# Side-chain changes in an antibody Fv against a Bacillales 3'-5' exonuclease

The starting design was an antibody Fv sitting on a loop-rich face of a 3'-5' exonuclease from Bacillales.

Target sequence: MKIFNGKVVCPRCDGNGLVYKSKITNLDLIIYICDECEACWKDEKIRLENFQDLTTFLESKGLTYKDAQIHDLGYEWKS

Starting Fv: VH: QITLKESGPTLVKPTQTLTLTCTVSGFSLSKYSVHWIRQPPGKALEWLGVIRYRGVIYYNAAFMSRLTITKDNSKNQVVLTMNNMDPVDTATYYCARIDSLLKSLDYWGQGTLVTVSS VL: DIQMTQSPSSLSASVGDRVTITCKASQDLSKSVAWYQQKPGKAPKLLIYDASNRDTGVPDRFSGSGYGTDFTFTISSLQPEDIATYFCQQFYFRQATFGQGTKLEIK

Predicted complex (target, then binder):
């Protein structure tokens, strides 16, 4: 897992995106999202082999992107 | 060597649709996101939206009902469309590239002034 | 949504003066603030990123500081070519927000 200035670099973006922590409040669920490609992870193990696209993940929960209540918790979640 | 250039009409009439094209060189739209920003004469910069390199789009809520951003990676073009133009939309329109790790707009186009009047 | 409040809106100073411009965010941005210089008729140019780091080729007289919600941009000794409007800017999460700008004039 690559770190830049205390922020997690997205492994799918070839170094172009940063992964921020979020809460989907209407699912009471923590999720980690790349701010460029919107690859997402359900835990802090940010690896290329275990991402989903955010829209695919939300559809699996019966939500559209518009219906999801995503609360951004910031980039410096990994200490 | 990295460049962005805005092109399109410089004069539109009220109610018409504006279409602007940002043509990029020296980098790939398959790897970089592009932002649109405007500046009314003598006023502050207003962020309009972004098309991310994988195609995800976000708009400023104040403009989202009138605004469409698309791109064609093979043509190195990002297109802004804004419906129902009004004289208050008179501004210089810029496209800009983001350095996503530094969260800063490192390369800007020269801008194009679009005047909306009868 | 994050609001950026920049002050002052205009400033007049003499060559050689120290100039200070502030930007306040409505939410904690950590260090995620950039500063731009815009000369009349030109596109903005990046000067400072991550609150305090100068972009390549930016003179030493330009500096920035701050963390959280309060950010400061300083020109240590004003030069005639520094006449411009200066903007703070954040890009955090999915949006960009600019301060209102500070128009700097030489007296």
């Amino acid at each position: 897992m690559k770190i830049f200035n205390g922020k997690v670099v997205c492994p799918r973006c070839d170094g172009n995106g940063l992964v921020y922590k979020s809460k989907i409040t209407n699912l009471d669920l923590i999720i980690y999202i790349c701010d460029e490609c919107e690859a997402c992870w359900k835990d802090e193990k940010i690896r290329l082999e275990n991402f989903q696209d955010l829209t695919t993940f939300l559809e699996s929960k019966g939500l559209t992107y518009k219906d999801a209540q995503i609360h951004d918790l910031g980039y410096e979640w990994k200490s | 060597q990295i460049t962005l250039k805005e092109s399109g009409p410089t004069l539109v009439k009220p109610t018409q649709t504006l279409t602007l094209t940002c043509t990029v060189s020296g980098f790939s739209l398959s790897k970089y996101s592009v932002h649109w920003i405007r500046q009314p004469p003598g006023k502050a910069l207003e962020w309009l939206g972004v098309i991310r390199y994988r195609g995800v789009i976000y708009y400023n809520a104040a403009f989202m009902s009138r605004l469409t951003i698309t791109k064609d990676n093979s043509k190195n073009q990002v297109v802004l469309t804004m419906n129902n133009m009004d004289p208050v939309d008179t501004a210089t329109y810029y496209c800009a590239r983001i350095d996503s790790l530094l969260k800063s707009l490192d390369y800007w186009g020269q801008g194009t002034l679009v005047t909306v009047s009868s | 949504d994050i609001q950026m409040t920049q002050s002052p809106s205009s400033l007049s100073a003499s060559v050689g003066d120290r100039v200070t411009i502030t930007c306040k965010a409505s939410q904690d941005l950590s260090k995620s603030v950039a500063w731009y210089q815009q000369k009349p008729g030109k596109a903005p140019k990046l000067l400072i990123y991550d609150a305090s780091n100068r972009d390549t080729g930016v003179p030493d007289r330009f500096s920035g500081s701050g963390y959280g919600t309060d950010f400061t941009f300083t020109i240590s000794s004003l030069q005639p070519e520094d006449i411009a409007t200066y903007f703070c800017q954040q890009f955090y999460f999915r949006q960009a927000t600019f301060g209102q700008g500070t128009k700097l004039e030489i007296k």

Binder residues carry H: or L: for the heavy or light chain and are numbered sequentially along each, while target residues have no prefix. CDR-H1 and CDR-H2 lay against the acidic stretch of D35, E36, C37 and E38. CDR-H3 covered the hydrophobic F4 and L18, and CDR-L3 reached Y20, Y65 and D72. All structures and effects on binding here are a prediction model's plausible guesses, and none was measured.

## Candidate 1: H:Y53→K + H:S100→R

H:Y53 in CDR-H2 rested against C13, E36 and C37, while H:S100 in CDR-H3 hydrogen-bonded to E36 and the N16 backbone. With both made basic, the modelled interface deteriorated. The Fv could not be placed reliably, so positive charge alone apparently did not satisfy this acidic site.

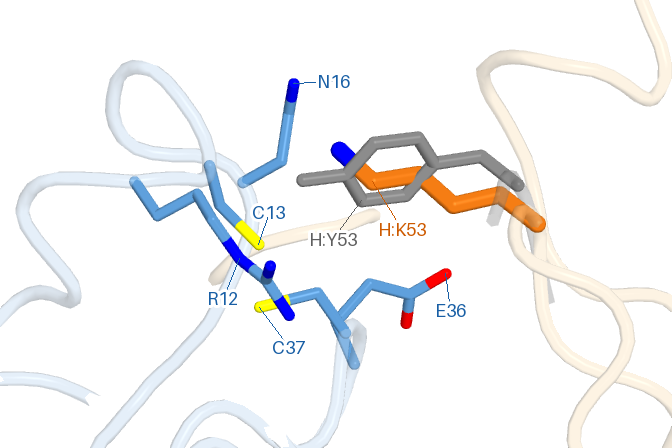
H:Y53→K near C13, E36 and C37, with the old side chain gray, the new one orange and target residues blue. Throughout, dashed lines are the polar contacts of just the one model drawn; some don't hold up in repeat predictions, and the text doesn't count them.

## Candidate 2: H:R52→K + H:Y53→T

Lysine replaced H:R52, which bonded to the D35 backbone and touched E36, and threonine replaced the ring lying over C13, E36 and C37. The modelled interface improved, making this the current lead.

H:K52 kept the D35 bond, and H:T53 gained one to the E36 backbone, although L:R94 lost its salt bridge to E38. The smaller pair probably fitted the target's main chain more closely.

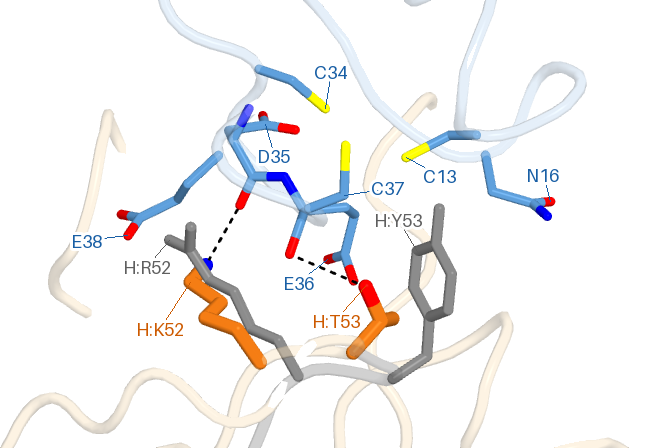
H:R52→K + H:Y53→T beside D35, E36 and C37.

## Candidate 3: H:S100→Y + L:R94→F

Aromatic rings replaced H:S100, a hydrogen-bond partner of E36, and L:R94, which bonded to Y20 and Y65 and paired with D72. The modelled interface deteriorated sharply, leaving no dependable pose. Tyrosine may have crowded the target loop, and phenylalanine could not supply arginine's polar bonds.

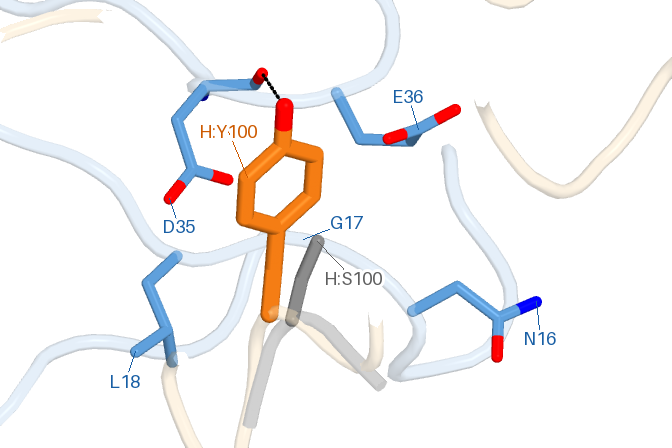
H:S100→Y among N16, G17, L18, D35 and E36.

## Candidate 4: H:S33→E + H:S100→Y

Both serines hydrogen-bonded to E36, H:S33 doing so from CDR-H1. Exchanging them for glutamate and tyrosine caused a large deterioration in the modelled interface. No trustworthy placement emerged, but repulsion from E36 and excess bulk were both plausible causes.

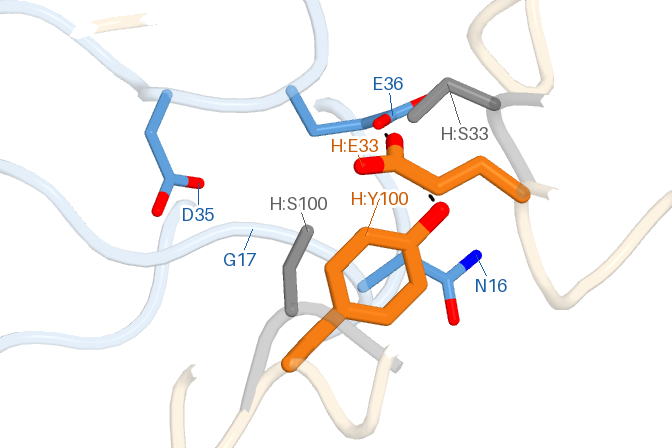
H:S33→E + H:S100→Y near N16, D35 and E36.

## Candidate 5: H:R54→S + H:V56→R

In CDR-H2, H:R54 touched C37 and the like-charged R12, while H:V56 only grazed E38. When these became serine and arginine, the modelled interface improved greatly, and both changes joined the current lead.

H:S54 made a main-chain hydrogen bond with E36 and nestled against C37 and E38. H:R56 formed a salt bridge with E38, bonded to T55 and lay against Y65. H:K52 also gained a salt bridge to E36. Relocating the arginine likely traded repulsion for attraction.

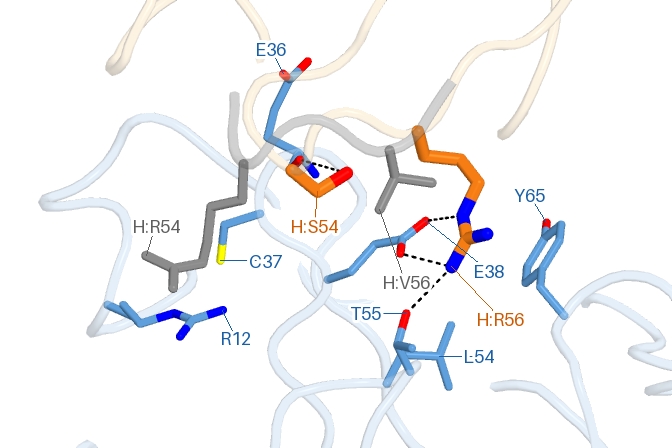
H:R54→S + H:V56→R with R12, E36, E38, T55 and Y65.

## Candidate 6: H:S100→R + L:S32→R

Arginines replaced H:S100, bonded to N16 and E36, and L:S32 of CDR-L1, which brushed K7. The modelled interface deteriorated badly, and the pose became uncertain. One arginine may have lacked room, while the other may have repelled K7.

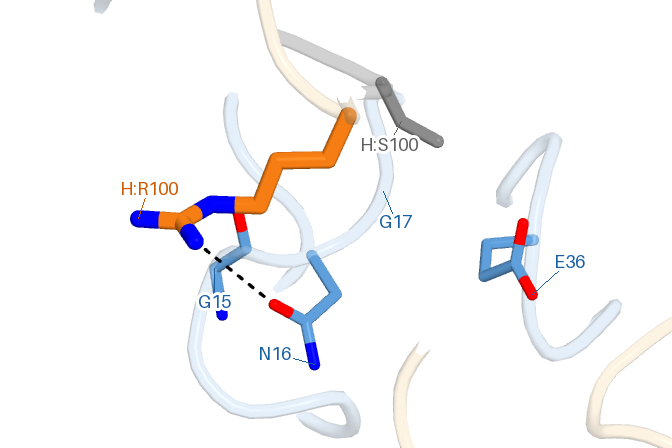
H:S100→R beside G15, N16, G17 and E36.

## Candidate 7: H:S54→R + L:F93→G

H:S54, bonded to the E36 main chain, reverted to arginine, and glycine replaced the L:F93 ring covering Y20, D72, G74 and Y75. A steep deterioration of the modelled interface followed.

H:R54 was back beside R12, and L:G93 offered only a backbone hydrogen bond to Y75. Renewed repulsion and lost packing probably both contributed.

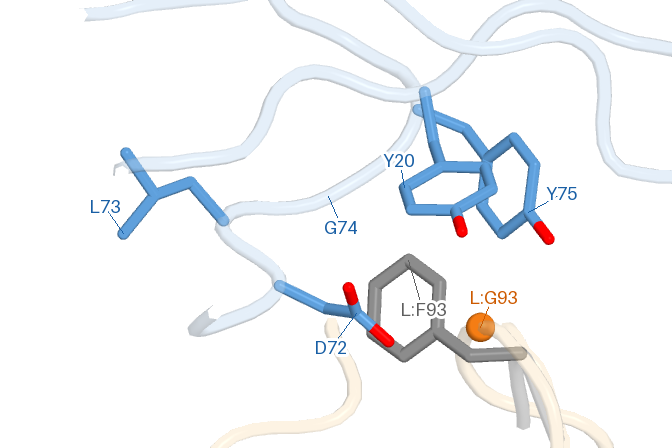
L:F93→G opposite Y20, D72, G74 and Y75.

## Candidate 8: H:S33→D + H:L102→Q

Aspartate replaced H:S33, which bonded to E36, and glutamine replaced H:L102, which leaned on F4. Here the modelled interface deteriorated.

H:Q102 still reached F4, but H:D33 put a negative charge beside E36, and H:S100 lost its hold on that glutamate. Repulsion was a likely cause, though the more polar cover on F4 could also have mattered.

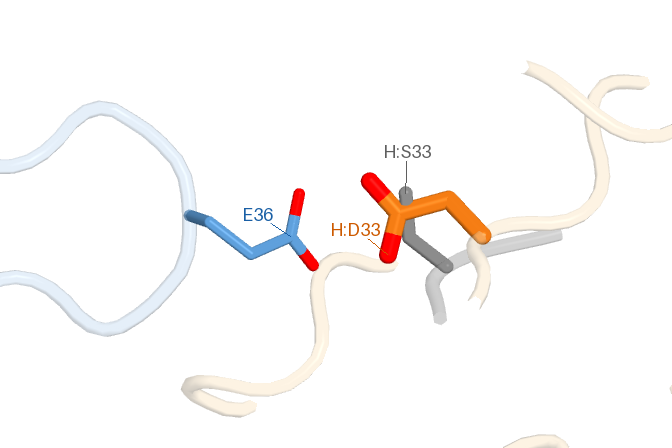
H:S33→D next to E36.

## Candidate 9: H:S100→T + H:L101→F

H:S100 bridged N16 and E36, and H:L101 sat among F4, V9, G15 and L18. Enlarging both made the modelled interface deteriorate severely.

H:T100 kept the N16 bond but not the one to E36, while H:F101 touched the same residues as leucine. These contacts hardly explained so large a loss; a poorer shape fit was one possibility.

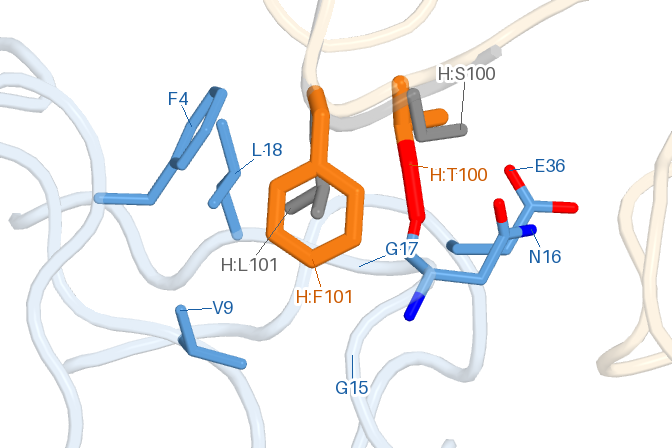
H:S100→T + H:L101→F with F4, V9, N16, L18 and E36.

## Candidate 10: H:I98→K + L:F93→R

Basic residues replaced H:I98, at the fringe of E36, and L:F93, spread over Y20, D72, G74 and Y75. The modelled interface deteriorated markedly.

H:K98 gained a salt bridge to E36, but L:R93 merely skimmed I70 and D72. The H:S54 bond to E36 and the H:K103 bridge to D35 also disappeared. One new ion pair apparently could not offset those losses.

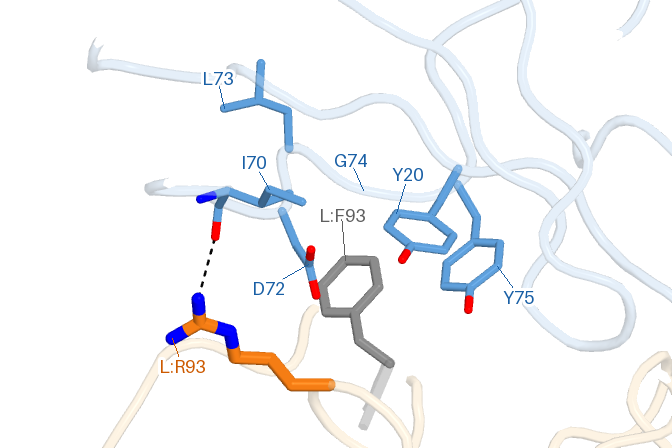
L:F93→R near Y20, I70, D72 and Y75.

## Candidate 11: H:L101→N + H:K103→R

Asparagine replaced H:L101 on the patch of F4, V9, G15 and L18, and arginine replaced H:K103, which paired with D35 and bonded to Y75. The result was a heavy deterioration of the modelled interface.

H:R103 kept lysine's partners and added K7 and L18. H:N101 touched F4 and bonded to the G15 backbone but let go of V9 and L18, making lost hydrophobic contact the likelier cause.

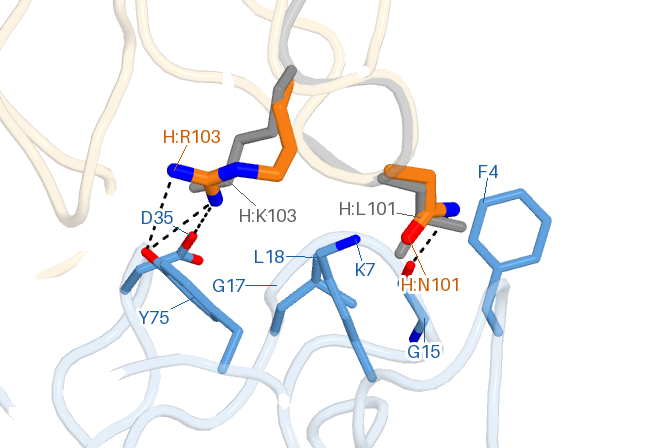
H:L101→N + H:K103→R with F4, G15, L18, D35 and Y75.

## Candidate 12: H:S100→N + L:F93→Y

H:S100, between N16 and E36, became asparagine, and the L:F93 ring over Y20, D72, G74 and Y75 received a hydroxyl. The modelled interface held about level, so the current lead stayed.

H:N100 preserved both hydrogen bonds, and L:Y93 retained the ring contacts while bonding to the G74 backbone. Each seemed to do much the same job as its predecessor.

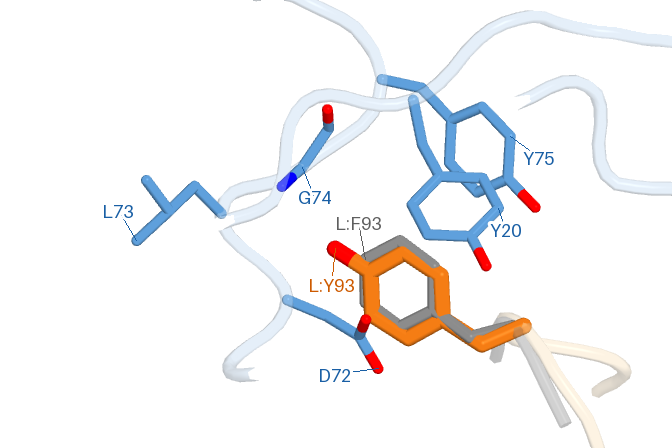
L:F93→Y against Y20, D72, G74 and Y75.

## Candidate 13: H:T53→Y + L:S32→D

Tyrosine returned in place of H:T53, which bonded to the E36 and C37 backbone, and aspartate replaced L:S32 at the edge of K7. The modelled interface deteriorated greatly.

Although L:D32 formed a salt bridge with K7, H:Y53 offered only packing, and H:S54 lost its main-chain bond to E36. The ring probably kept CDR-H2 from seating closely.

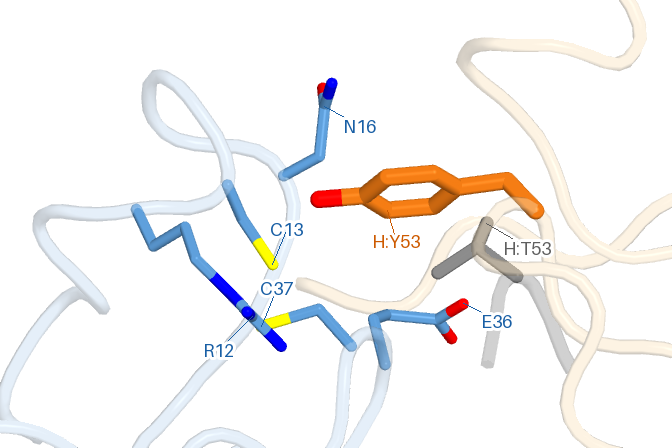
H:T53→Y beside C13, E36 and C37.

## Candidate 14: H:S54→N + L:F93→N

H:S54 lay along E36, C37 and E38, and L:F93 covered the surface around Y20 and G74. With asparagine at both, the modelled interface deteriorated sharply.

H:N54 bonded to E38 and the C37 backbone, but L:N93 scarcely reached I70 and D72, and salt bridges to D35 and D72 were lost. Removing the ring may have shifted the whole Fv.

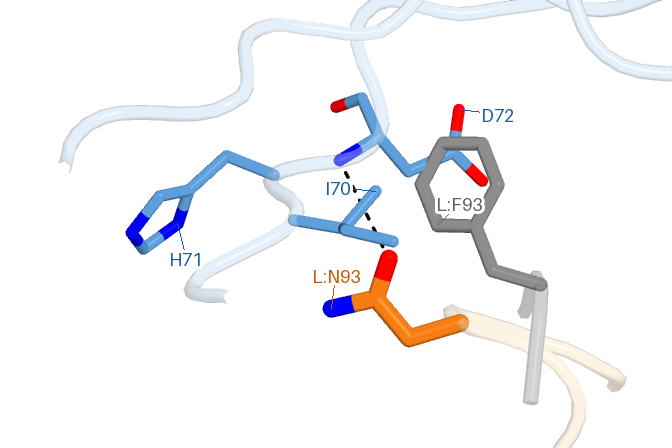
L:F93→N near I70, H71 and D72, with the old binder laid onto the new pose.

## Candidate 15: H:I98→Y + H:K103→R

Tyrosine replaced H:I98, in faint contact with E36, and arginine replaced H:K103, the partner of D35 and Y75. This pair improved the modelled interface and was carried into the current lead.

H:R103 lay across K7, L18 and Y75 without a D35 salt bridge, while H:Y98 only brushed N16, D35 and E36. H:S100 left E36 and now bonded to D35 and the L18 backbone. CDR-H3 may have settled into broader packing, though neither change could be credited alone.

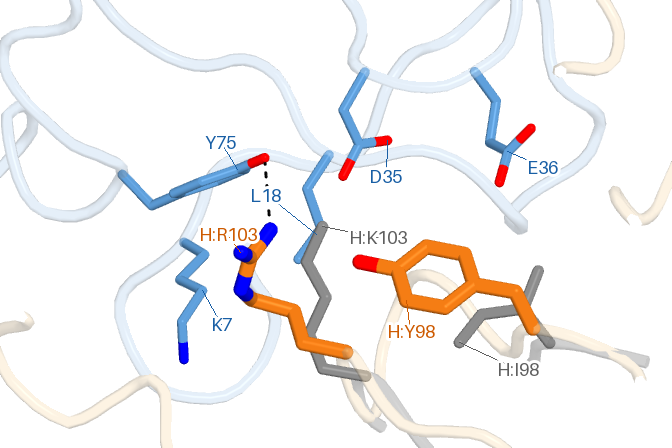
H:I98→Y + H:K103→R with K7, L18, D35, E36 and Y75.

## Candidate 16: H:S100→Q + H:L101→H

H:S100 was tucked against N16, G17, L18 and D35, and H:L101 against F4, V9 and L18. Given glutamine and histidine instead, the modelled interface deteriorated severely. No credible pose remained, possibly because glutamine was too long and histidine suited the hydrophobic patch poorly.

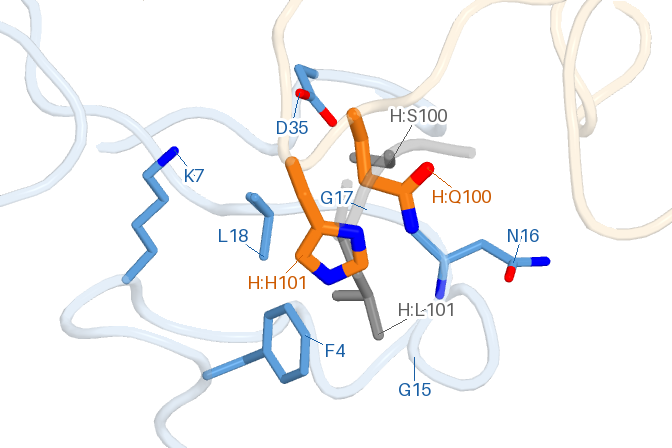
H:S100→Q + H:L101→H near F4, N16, L18 and D35.

## Candidate 17: H:L101→F + L:D50→S

Phenylalanine replaced H:L101 on F4, V9 and L18, and serine replaced L:D50, the CDR-L2 salt-bridge partner of K7. The modelled interface suffered a large deterioration, with no reliable placement. An ill-fitting ring, the missing charge or both could have been responsible.

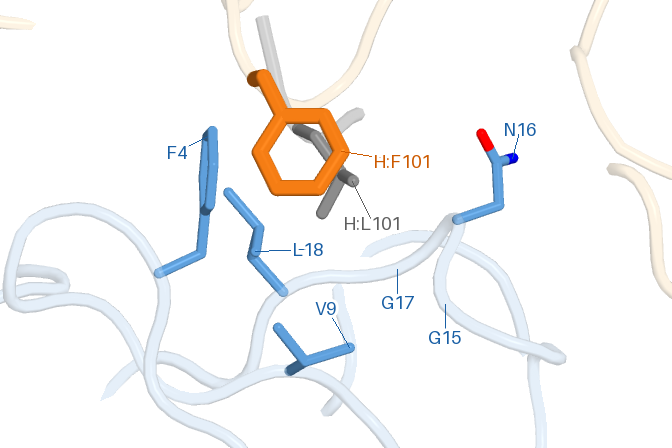
H:L101→F among F4, V9, G15 and L18.

## Candidate 18: H:D99→L + H:S100→G

Leucine replaced H:D99, which just reached N16, and glycine replaced H:S100, bonded to N16, L18 and D35. The modelled interface was essentially unchanged, and the current lead was kept.

Both new residues made only glancing contact, while H:Y98 gained packing against E36 and L:F93 regained Y20. Serine's small size may therefore have mattered more than its hydroxyl.

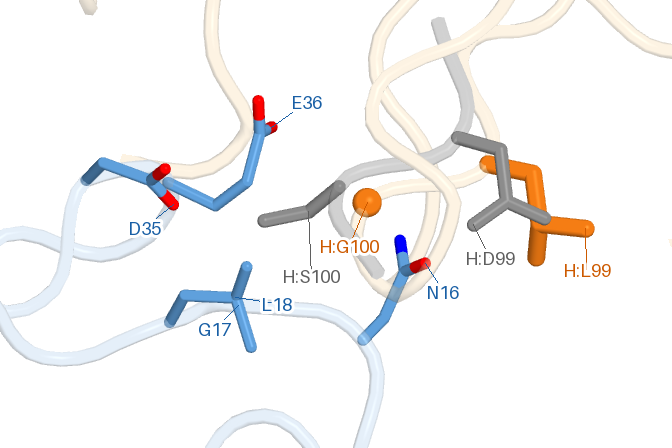
H:D99→L + H:S100→G beside N16, G17, L18 and D35.

## The resulting design and what the target wants

The best design was candidate 15, carrying H:R52→K + H:Y53→T + H:R54→S + H:V56→R + H:I98→Y + H:K103→R. Its modelled interface was confidently placed and greatly improved over the start.

Final Fv: VH: QITLKESGPTLVKPTQTLTLTCTVSGFSLSKYSVHWIRQPPGKALEWLGVIKTSGRIYYNAAFMSRLTITKDNSKNQVVLTMNNMDPVDTATYYCARYDSLLRSLDYWGQGTLVTVSS VL: DIQMTQSPSSLSASVGDRVTITCKASQDLSKSVAWYQQKPGKAPKLLIYDASNRDTGVPDRFSGSGYGTDFTFTISSLQPEDIATYFCQQFYFRQATFGQGTKLEIK

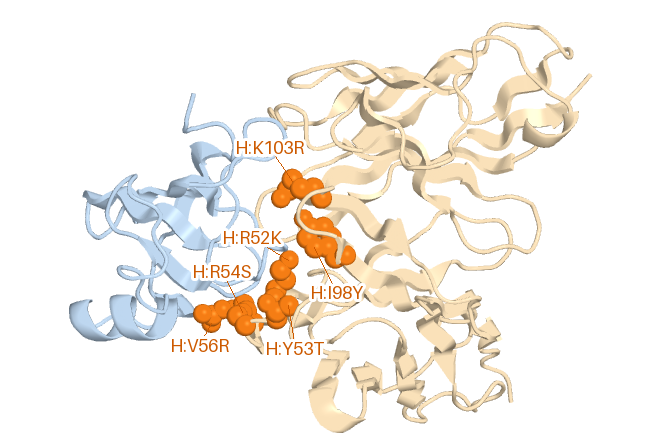
The whole final complex, with the target pale blue, the binder pale orange and side chains that differ from the start as orange spheres.

Changes always came in pairs, so preferences at single positions are inferences. Along D35 to E38, the predictions favored small polar residues, H:S33, H:T53 and H:S54, together with H:K52 and H:R56 to pair with E36 and E38. In CDR-H3 they favored a compact residue at H:100, where serine, asparagine and glycine all served, and leucine at H:101 against F4, V9 and L18, along with H:Y98 and H:R103 in combination. On the light chain, they favored phenylalanine or tyrosine at L:93 and, on thinner evidence, keeping L:R94 and L:D50 opposite D72 and K7.

The predictions argued against bulk at H:53 or H:100, arginine at H:54 beside R12, an acid at H:33 beside E36, polar or aromatic replacements for H:L101, and removing the ring at L:93. They also disfavored designs that gained a salt bridge while giving up the close backbone fit of CDR-H2.